# Eighteen mutants of an 80-residue minibinder, and what each substitution does at the interface

The target is the quorum-sensing-regulated virulence factor from viral metagenome.

Target sequence: MKIDYSKIPEHCQKGMKHYIEHGIIPGDFLQAIICNNLVESFARADDTNILYLFDYASFLCNEIPTSAWGSKEKMLEWANGFHPQKPDLPELSEDDYRNGGR

Starting binder: SNEAEVRRLRREILELAEELDRLMERSGGYEMQEILVIAAEALYPVRRAESGESIAERLREAREFLKRRIEEMKEAIRAS

Computed backbone of the complex, before any changes:
């Protein structure tokens, strides 16, 4: 399944893509978004991102598996899933990864 | 200045977000969709504005929306 990253501000698209597709923990603002932290989302947002919080919420809800966002625990487990010897979770368990999963 | 006003508005918005966060915890229902939807709705009308509006104008609208959502949440909690 192809994820449309163009729905969020351009300067954060790579960070979000690296997190979703490679498990690379992003900077503080994207962590706040991924972890469902309202206060940190407002505090960390730059002048562009603060106006696009709807777009981030829509992106997560419509494009991204719910196992990849919603709490810090989910974020850490998602990122950890890219290291096959650590968790009980399969390395590529989502349809999105199976389609592009190399 | 406009920069000083933006800083003031962002501080006020952060305080409103903190209050909303406390109200969401009291209601016993914290879901990513609900929190981000409320924040997104605060800024949705500003995002649709295409040009001519300053950041300060957009932030003033978001502040008023958050105030309204906080009052609605307080009313919902009282009614429950």
């Amino acid at each position: 399944m192809k994820i449309d990253y163009s729905k969020i501000p351009e300067h954060c698209q790579k960070g979000m893509k690296h997190y979703i597709e490679h498990g690379i923990i992003p900077g503080d603002f994207l962590q706040a978004i991924i972890c469902n932290n309202l206060v940190e989302s407002f505090a960390r947002a730059d002048d562009t991102n603060i106006l696009y919080l709807f777009d981030y919420a829509s992106f997560l809800c419509n494009e991204i598996p719910t196992s990849a966002w919603g709490s810090k625990e989910k974020m850490l487990e998602w990122a950890n899933g890219f290291h096959p010897q650590k968790p009980d979770l399969p390395e590529l368990s989502e349809d999105d990864y199976r389609n592009g999963g190399r | 200045s406009n920069e000083a006003e933006v800083r003031r508005l962002r501080r006020e918005i952060l305080e409103l977000a903190e209050e909303l966060d406390r109200l969401m915890e009291r209601s016993g229902g914290y879901e990513m969709q609900e929190i981000l939807v409320i924040a997104a709705e605060a800024l949705y009308p500003v995002r649709r504005a295409e040009s001519g509006e300053s950041i300060a104008e957009r932030l003033r609208e978001a502040r008023e929306f958050l105030k309204r959502r906080i009052e609605e949440m307080k009313e919902a909690i009282r009614a429950s």

Every structure and every verdict below is computed: binding is judged from modelled complexes and how well their interfaces score, and nothing has been measured.

## 1. A40M and R47A

Predicted verdict for A40M plus R47A in the binder: worsened. The starting binder remains the parent. Ala40 is in the second helix and Arg47 in the loop after it. One substitution adds a long apolar side chain and the other removes a positive charge. Neither parent nor mutant is placed reliably on the target, so there are no trustworthy contacts to explain the drop.

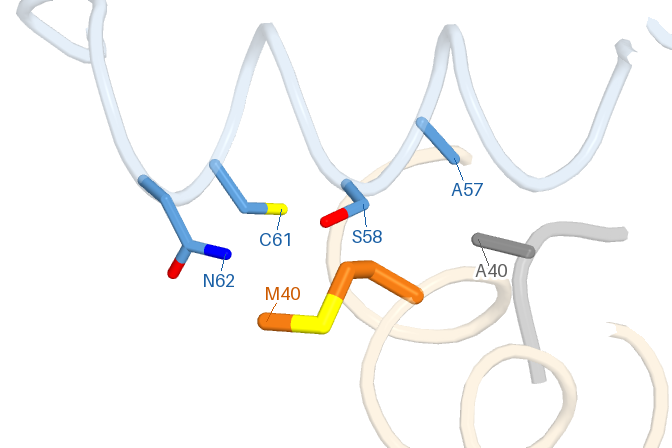
Close-up of A40M, with the old binder laid onto the new pose: old side chain gray, new one orange, and target residues Ala57, Ser58, Cys61 and Asn62 blue. Here and below, any dashes link polar atoms that lie close in one sampled model; the text goes by what most predictions agree on, which may be fewer bonds.

## 2. E18S, Q33M and L43H

Set against the parent, the E18S, Q33M, L43H mutant is predicted to be an inferior binder, so the parent stays. Glu18 is in the first helix; Gln33 and Leu43 are in the second. The model still gives no dependable placement before or after. Swapping apolar leucine for polar histidine could hurt if position 43 faces a greasy surface, but that is only a guess here.

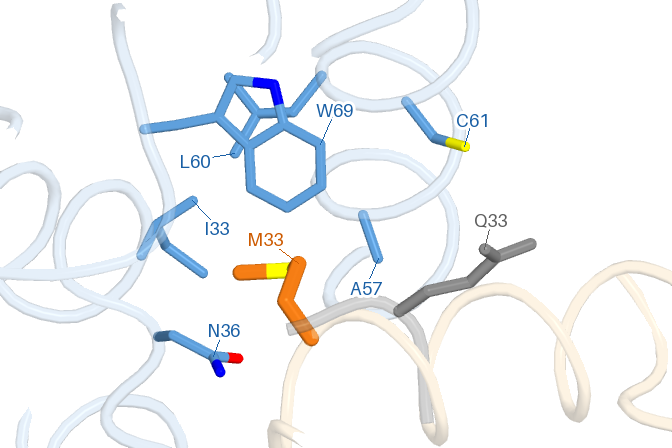
Close-up of Q33M, with target residues Ile33, Asn36, Ala57, Leu60, Cys61 and Trp69.

## 3. R10I, I13W and L59F

Following R10I, I13W and L59F, predicted binding is reduced, and the parent is kept. Arg10 and Ile13 are in the first helix, Leu59 in the third. The mutant loses a positive charge and gains two bulky aromatic rings. With no reliable pose on either side of the comparison, the contacts cannot say which change matters.

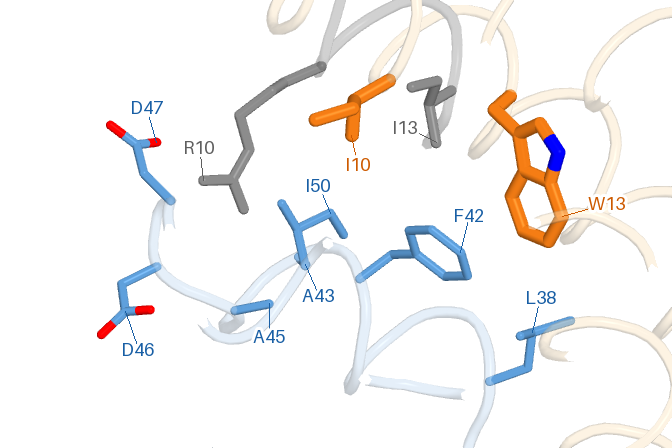
Close-up of R10I and I13W, with target residues Leu38, Phe42, Ala43, Ala45, Asp46, Asp47 and Ile50.

## 4. L36I and L43M

Predicted verdict for L36I plus L43M in the binder: improved. This mutant becomes the parent. Both positions are in the second helix, and both substitutions trade one apolar side chain for another of similar size. The complex can now be placed, but neither Ile36 nor Met43 holds a steady contact with the target. The contacts therefore leave the gain unexplained.

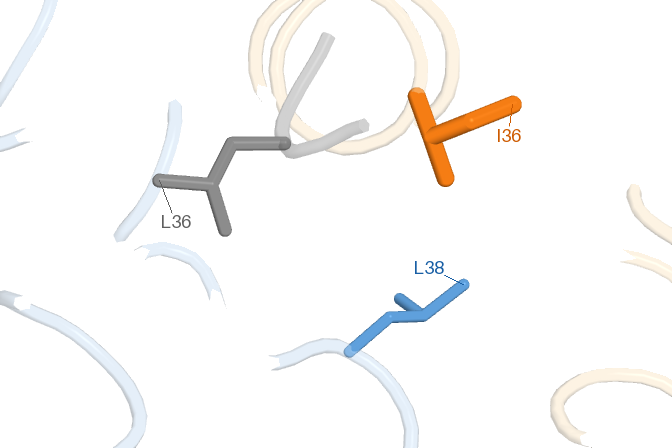
Close-up of L36I, with the old binder laid onto the new pose and target residue Leu38 shown.

## 5. Q33I and R69K

The Q33I, R69K mutant, set against the new parent, is predicted to bind less well. The parent is unchanged. In the parent, Gln33 of the second helix makes a hydrogen bond through its backbone to the target's Asn36, while Arg69 of the third helix has no steady contact. The mutant has no reliable placement. Because that hydrogen bond comes from the backbone, the loss of glutamine's side chain doesn't directly explain the result.

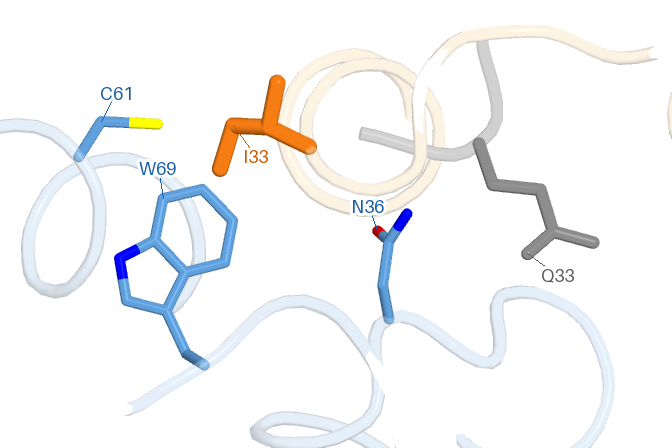
Close-up of Q33I, with the variant laid onto the earlier design's pose and target residues Asn36, Cys61 and Trp69 shown.

## 6. A40G, Y44K and I55R

Following A40G, Y44K and I55R, predicted binding is enhanced, and all three substitutions are carried forward. In the third helix, Ile55 rested on the target's Leu51; Arg55 instead lies against Asp47 and its side chain hydrogen-bonds to that residue's backbone. A positive charge beside an aspartate is a plausible source of the gain. Lys44, in the loop, keeps Tyr44's contact with the target's Phe54, while Gly40 makes only slight contact with Leu53 and Phe54. Unchanged Met43 now also reaches Leu53. The three edits can't be separated.

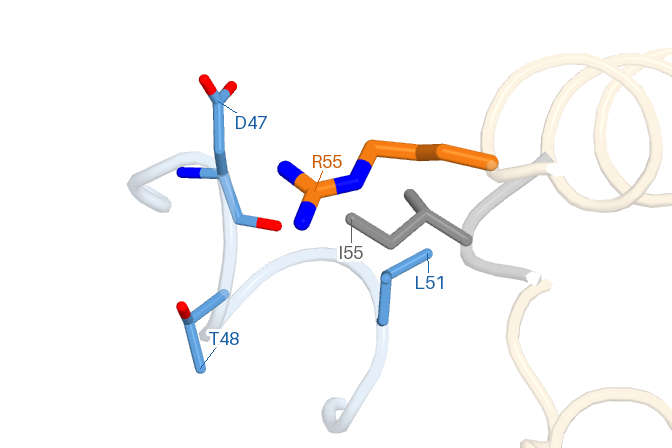
Close-up of I55R, with target residues Asp47, Thr48 and Leu51.

## 7. Q33D, I36H and L66F

Predicted verdict for Q33D, I36H and L66F in the binder: much worsened. The parent stands. Its Ile36 sits against the target's Ile33, Asn36 and Ala57, and its backbone hydrogen-bonds to Asn36. Gln33 lightly meets Asn36 and Trp69, and Leu66 of the third helix grazes Phe42. No dependable pose survives in the mutant. Polar histidine probably suits the partly apolar surroundings of position 36 less well than isoleucine, though the other two changes may contribute.

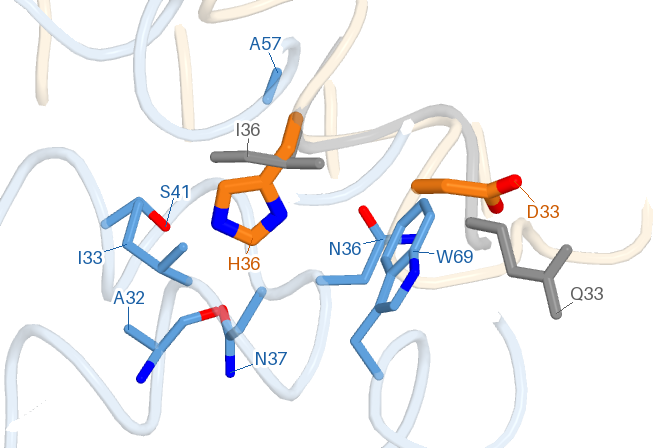
Close-up of I36H and Q33D, with the variant laid onto the earlier design's pose and target residues Ala32, Ile33, Asn36, Asn37, Ser41, Ala57 and Trp69 shown.

## 8. I35Y, I36Y and R48W

The I35Y, I36Y, R48W mutant is set against the parent and predicted to be inferior, so it is dropped. Tyr35 keeps Ile35's contact with the target's Leu38 and adds a hydrogen bond to Ser41. Tyr36 gives up Ile33 and Asn36 for Phe54 and Ser58, keeping Ala57. Trp48 loses the contact and hydrogen bond that Arg48 made with Tyr52. The binder also shifts, costing contacts at Met32, Ala39 and Met43. The bulk of two tyrosines may drive that shift.

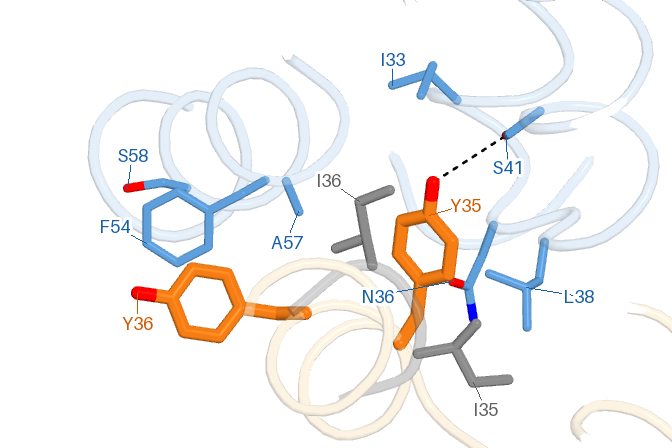
Close-up of I36Y and I35Y, with the old binder laid onto the new pose and target residues Ile33, Asn36, Leu38, Ser41, Phe54, Ala57 and Ser58 shown.

## 9. A17P and M32K

Following A17P and M32K, predicted binding is strongly reduced, and the parent stays. Ala17, in the first helix, lies against the target's Leu38 and Phe42. Met32, at the second helix, offers a backbone hydrogen bond to Asn36. The mutant has no reliable pose. Proline is a poor fit inside a helix, so A17P may well disturb the first helix, but M32K came with it and could share the blame.

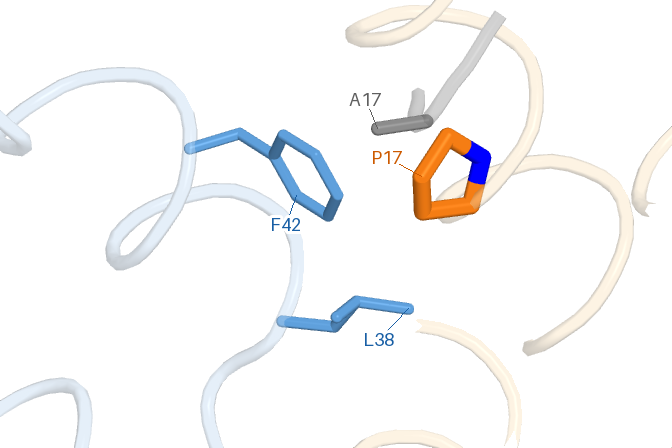
Close-up of A17P, with target residues Leu38 and Phe42.

## 10. R10F, D21Y and K44I

Predicted verdict for R10F, D21Y and K44I in the binder: much worsened. The parent is retained. There, Arg10 forms a salt bridge with the target's Asp47, hydrogen-bonds to the backbone of Phe42 and Ala45, and lies against Ile50. Asp21 touches Val39, and Lys44 touches Phe54. None of this is recovered in a dependable pose. Phenylalanine cannot replace arginine's charge opposite Asp47, which is a likely part of the loss.

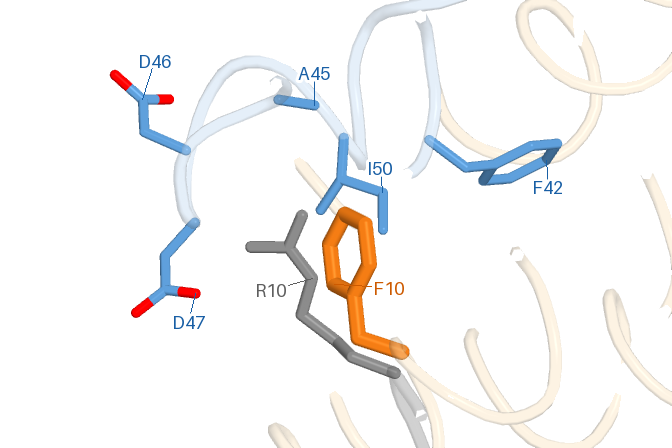
Close-up of R10F, with the variant laid onto the earlier design's pose and target residues Phe42, Ala45, Asp46, Asp47 and Ile50 shown.

## 11. R10M, M43F and R55Y

The R10M, M43F, R55Y mutant comes out far inferior to the parent in predicted binding, and the parent is kept. Arg10 and Arg55 both engage the target's Asp47 region, while Met43 sits among Phe42, Ile50, Leu51 and Leu53. The mutant has no trustworthy pose. Removing two positive charges near one aspartate is a reasonable explanation, with M43F a possible contributor.

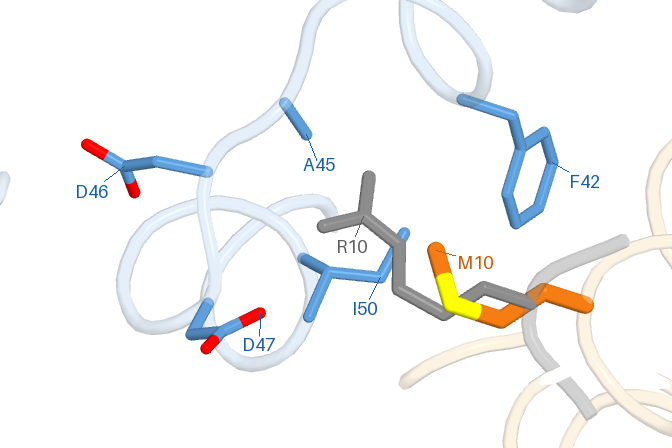
Close-up of R10M, with target residues Phe42, Ala45, Asp46, Asp47 and Ile50.

## 12. E31K, M43L and L66V

Following E31K, M43L and L66V, predicted binding is greatly reduced. The parent does not change. Its Glu31, in the loop before the second helix, lightly meets the target's Asn36; Met43 contacts Phe42, Ile50, Leu51 and Leu53; Leu66 brushes Phe42. Leucine and valine are still apolar, so polarity does not account for those two changes. With no reliable mutant pose, the size of the drop stays unexplained.

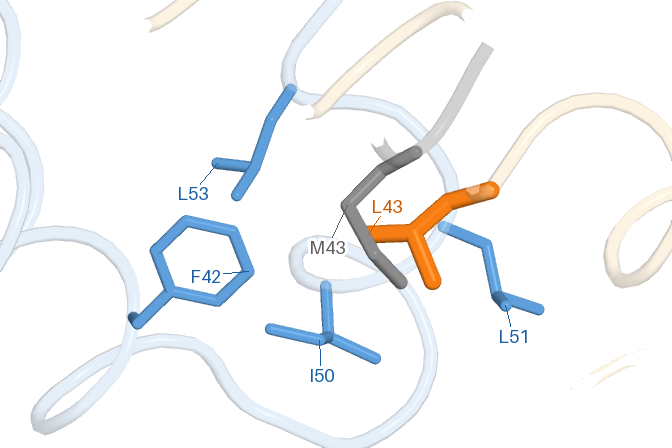
Close-up of M43L, with target residues Phe42, Ile50, Leu51 and Leu53.

## 13. E18A, E34Q and G40A

Predicted verdict for E18A, E34Q and G40A in the binder: worsened. The parent remains. This mutant does keep a usable pose. Ala18 only grazes the target's Val39, which Glu18 contacted more fully, and Gln34 loses Glu34's slight touch on Asn36. Ala40 trades a light contact with Leu53 for one with Ala57, keeping Phe54. Lys44, though unchanged, lets go of Phe54. The shorter side chain at position 18 probably explains the thinner contact there, but not necessarily the verdict.

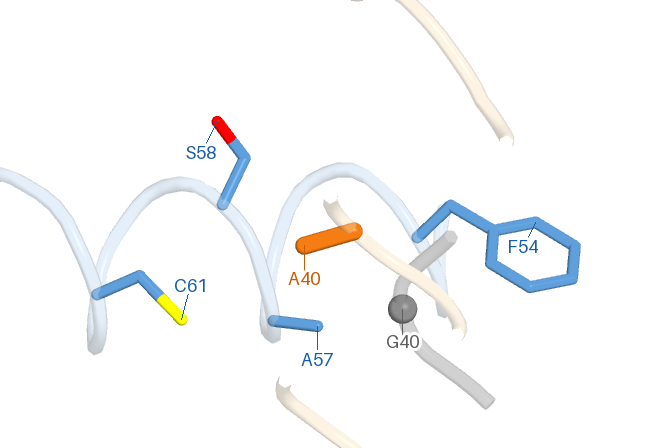
Close-up of G40A, with the old binder laid onto the new pose and target residues Phe54, Ala57, Ser58 and Cys61 shown.

## 14. G40A, M43L and R55I

The G40A, M43L, R55I mutant is predicted to bind far less well than the parent, which is kept. In the parent, Gly40 lightly meets the target's Leu53 and Phe54, Met43 covers Phe42, Ile50, Leu51 and Leu53, and Arg55 engages Asp47. The mutant's pose is not dependable. Isoleucine has no charge to offer Asp47, so R55I is a plausible contributor, though not an isolated one.

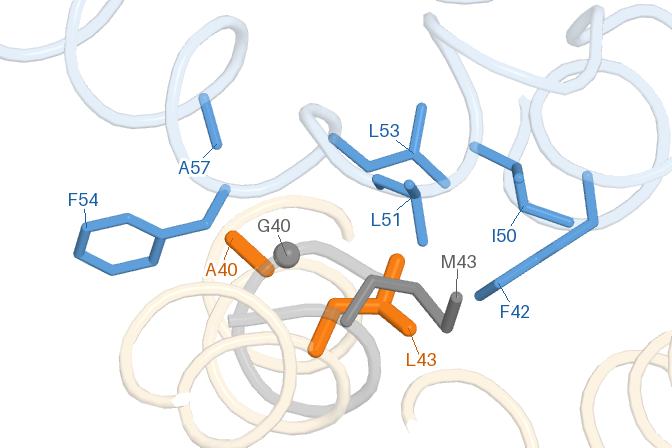
Close-up of M43L and G40A, with target residues Phe42, Ile50, Leu51, Leu53, Phe54 and Ala57.

## 15. K44S, R55N and L66A

Following K44S, R55N and L66A, predicted binding is sharply reduced, and the parent stays in place. Lys44 had contacted the target's Phe54, Arg55 had engaged Asp47, and Leu66 had grazed Phe42. All three replacements are smaller, and no reliable pose remains. Asparagine is polar but uncharged, so the lost charge near Asp47 may again matter; the other two losses can't be ruled out.

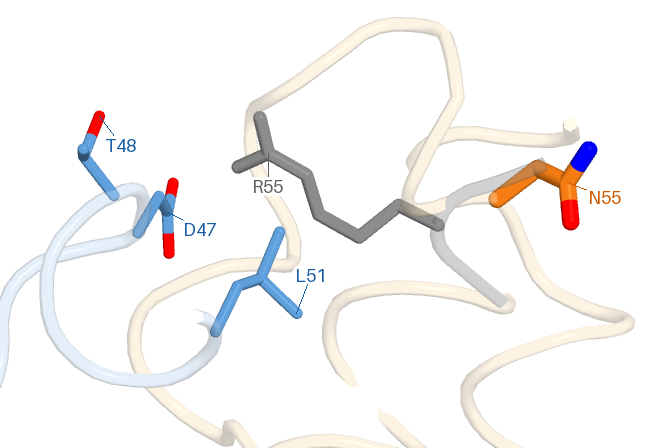
Close-up of R55N, with the variant laid onto the earlier design's pose and target residues Asp47, Thr48 and Leu51 shown.

## 16. R10F and G40V

Predicted verdict for R10F plus G40V in the binder: much worsened. The parent holds. Arg10's salt bridge with the target's Asp47 and its hydrogen bonds to the backbone of Phe42 and Ala45 have no counterpart in a mutant without a dependable pose. Loss of the charge is the simplest inference. Still, G40V adds bulk where glycine sits close to Leu53 and Phe54, so the blame may be shared.

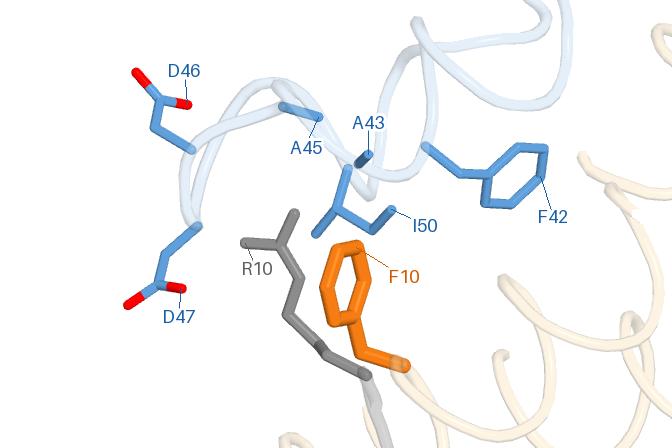
Close-up of R10F, with target residues Phe42, Ala43, Ala45, Asp46, Asp47 and Ile50.

## 17. Q33I, V37K and R48P

The Q33I, V37K, R48P mutant is set against the parent and predicted to be far superior. It becomes the new parent. Ile33 now rests on the target's Asn36, Ala57, Cys61 and Trp69, where Gln33 only grazed Asn36 and Trp69. Lys37 contacts Phe54 and Ala57. Pro48 gives up Arg48's contact and hydrogen bond with Tyr52, and a few contacts at Ala17, Met32 and Ile35 also go. Apolar isoleucine against a largely apolar patch probably helps, but the three edits arrive together.

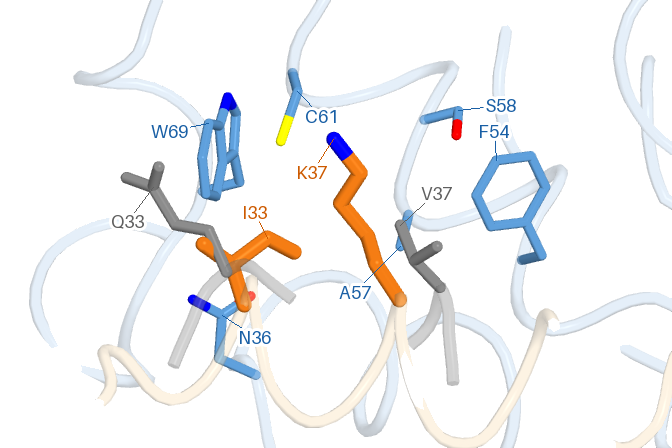
Close-up of Q33I and V37K, with the old binder laid onto the new pose and target residues Asn36, Phe54, Ala57, Ser58, Cys61 and Trp69 shown.

## 18. E31D, I35V and E50I

Following E31D, I35V and E50I, predicted binding is greatly reduced, so the parent is kept. Val35 actually touches the target's Asn36 and Leu38, where Ile35 only skimmed Leu38. Positions 31 and 50, both in loops, have no steady contact before or after. Elsewhere, Arg10 loses its hydrogen bond to the backbone of Asp46, Leu14 swaps Phe42 for Val39, and Ile33 lets go of Asn36. These mixed changes don't clearly explain so large a drop.

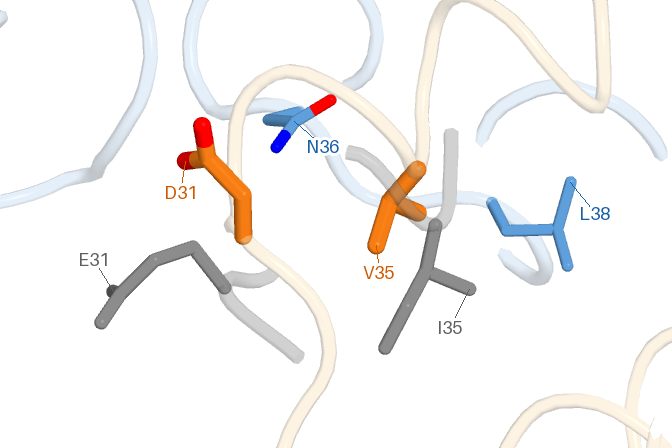
Close-up of I35V and E31D, with the old binder laid onto the new pose and target residues Asn36 and Leu38 shown.

## The best design and what this target wants

The overall best is the mutant from section 17, which carries Q33I, L36I, V37K, A40G, L43M, Y44K, R48P and I55R relative to the start. It is predicted to bind far better than the starting binder.

Final sequence: SNEAEVRRLRREILELAEELDRLMERSGGYEMIEIIKIAGEAMKPVRPAESGESRAERLREAREFLKRRIEEMKEAIRAS

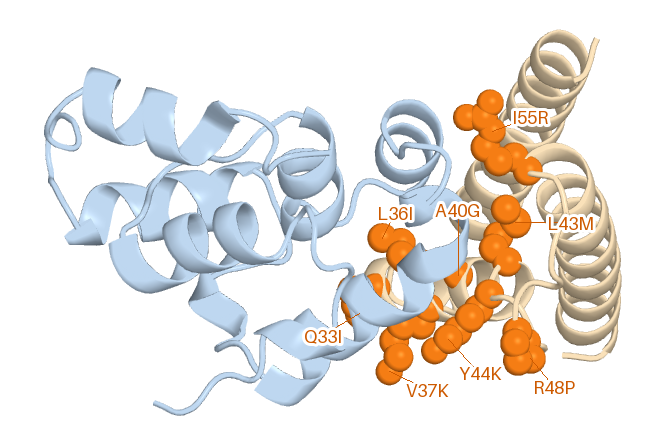
The whole final complex, with the target pale blue, the binder pale orange, and the side chains that differ from the start as orange spheres.

The predictions favor positive charge facing the target's Asp47. Arg10 and Arg55 both form salt bridges with it in the final model. Every mutant that replaces either one is predicted to be worse, though always with other edits alongside. Lys44 plays a similar part near Asp55, and also contacts Tyr52.

The target's apolar patches call for apolar side chains. On the first helix, Ile13, Leu14 and Ala17 meet Phe42, and proline at position 17 is best avoided. On the second, Ile33 covers Ala57, Cys61 and Trp69, Ile36 meets Leu38, and Met43 meets Phe42, Ile50 and Leu51. Histidine and tyrosine at 36, and histidine, phenylalanine and leucine at 43, all appear in weaker mutants. Isoleucine at 33 depends on context: it also appears in a losing mutant, beside R69K in an earlier parent.

Lys37 works against Phe54 and Ala57 in the best design, but no mutant tests it alone. Gly40 is the safer choice, since the mutants with alanine or valine there fare worse. Leu66 is also worth keeping against Phe42. Arg48's bond to Tyr52 looks dispensable, as the best design lacks it. Even conservative swaps deserve caution: the mutant with I35V falls far behind for reasons the contacts don't show.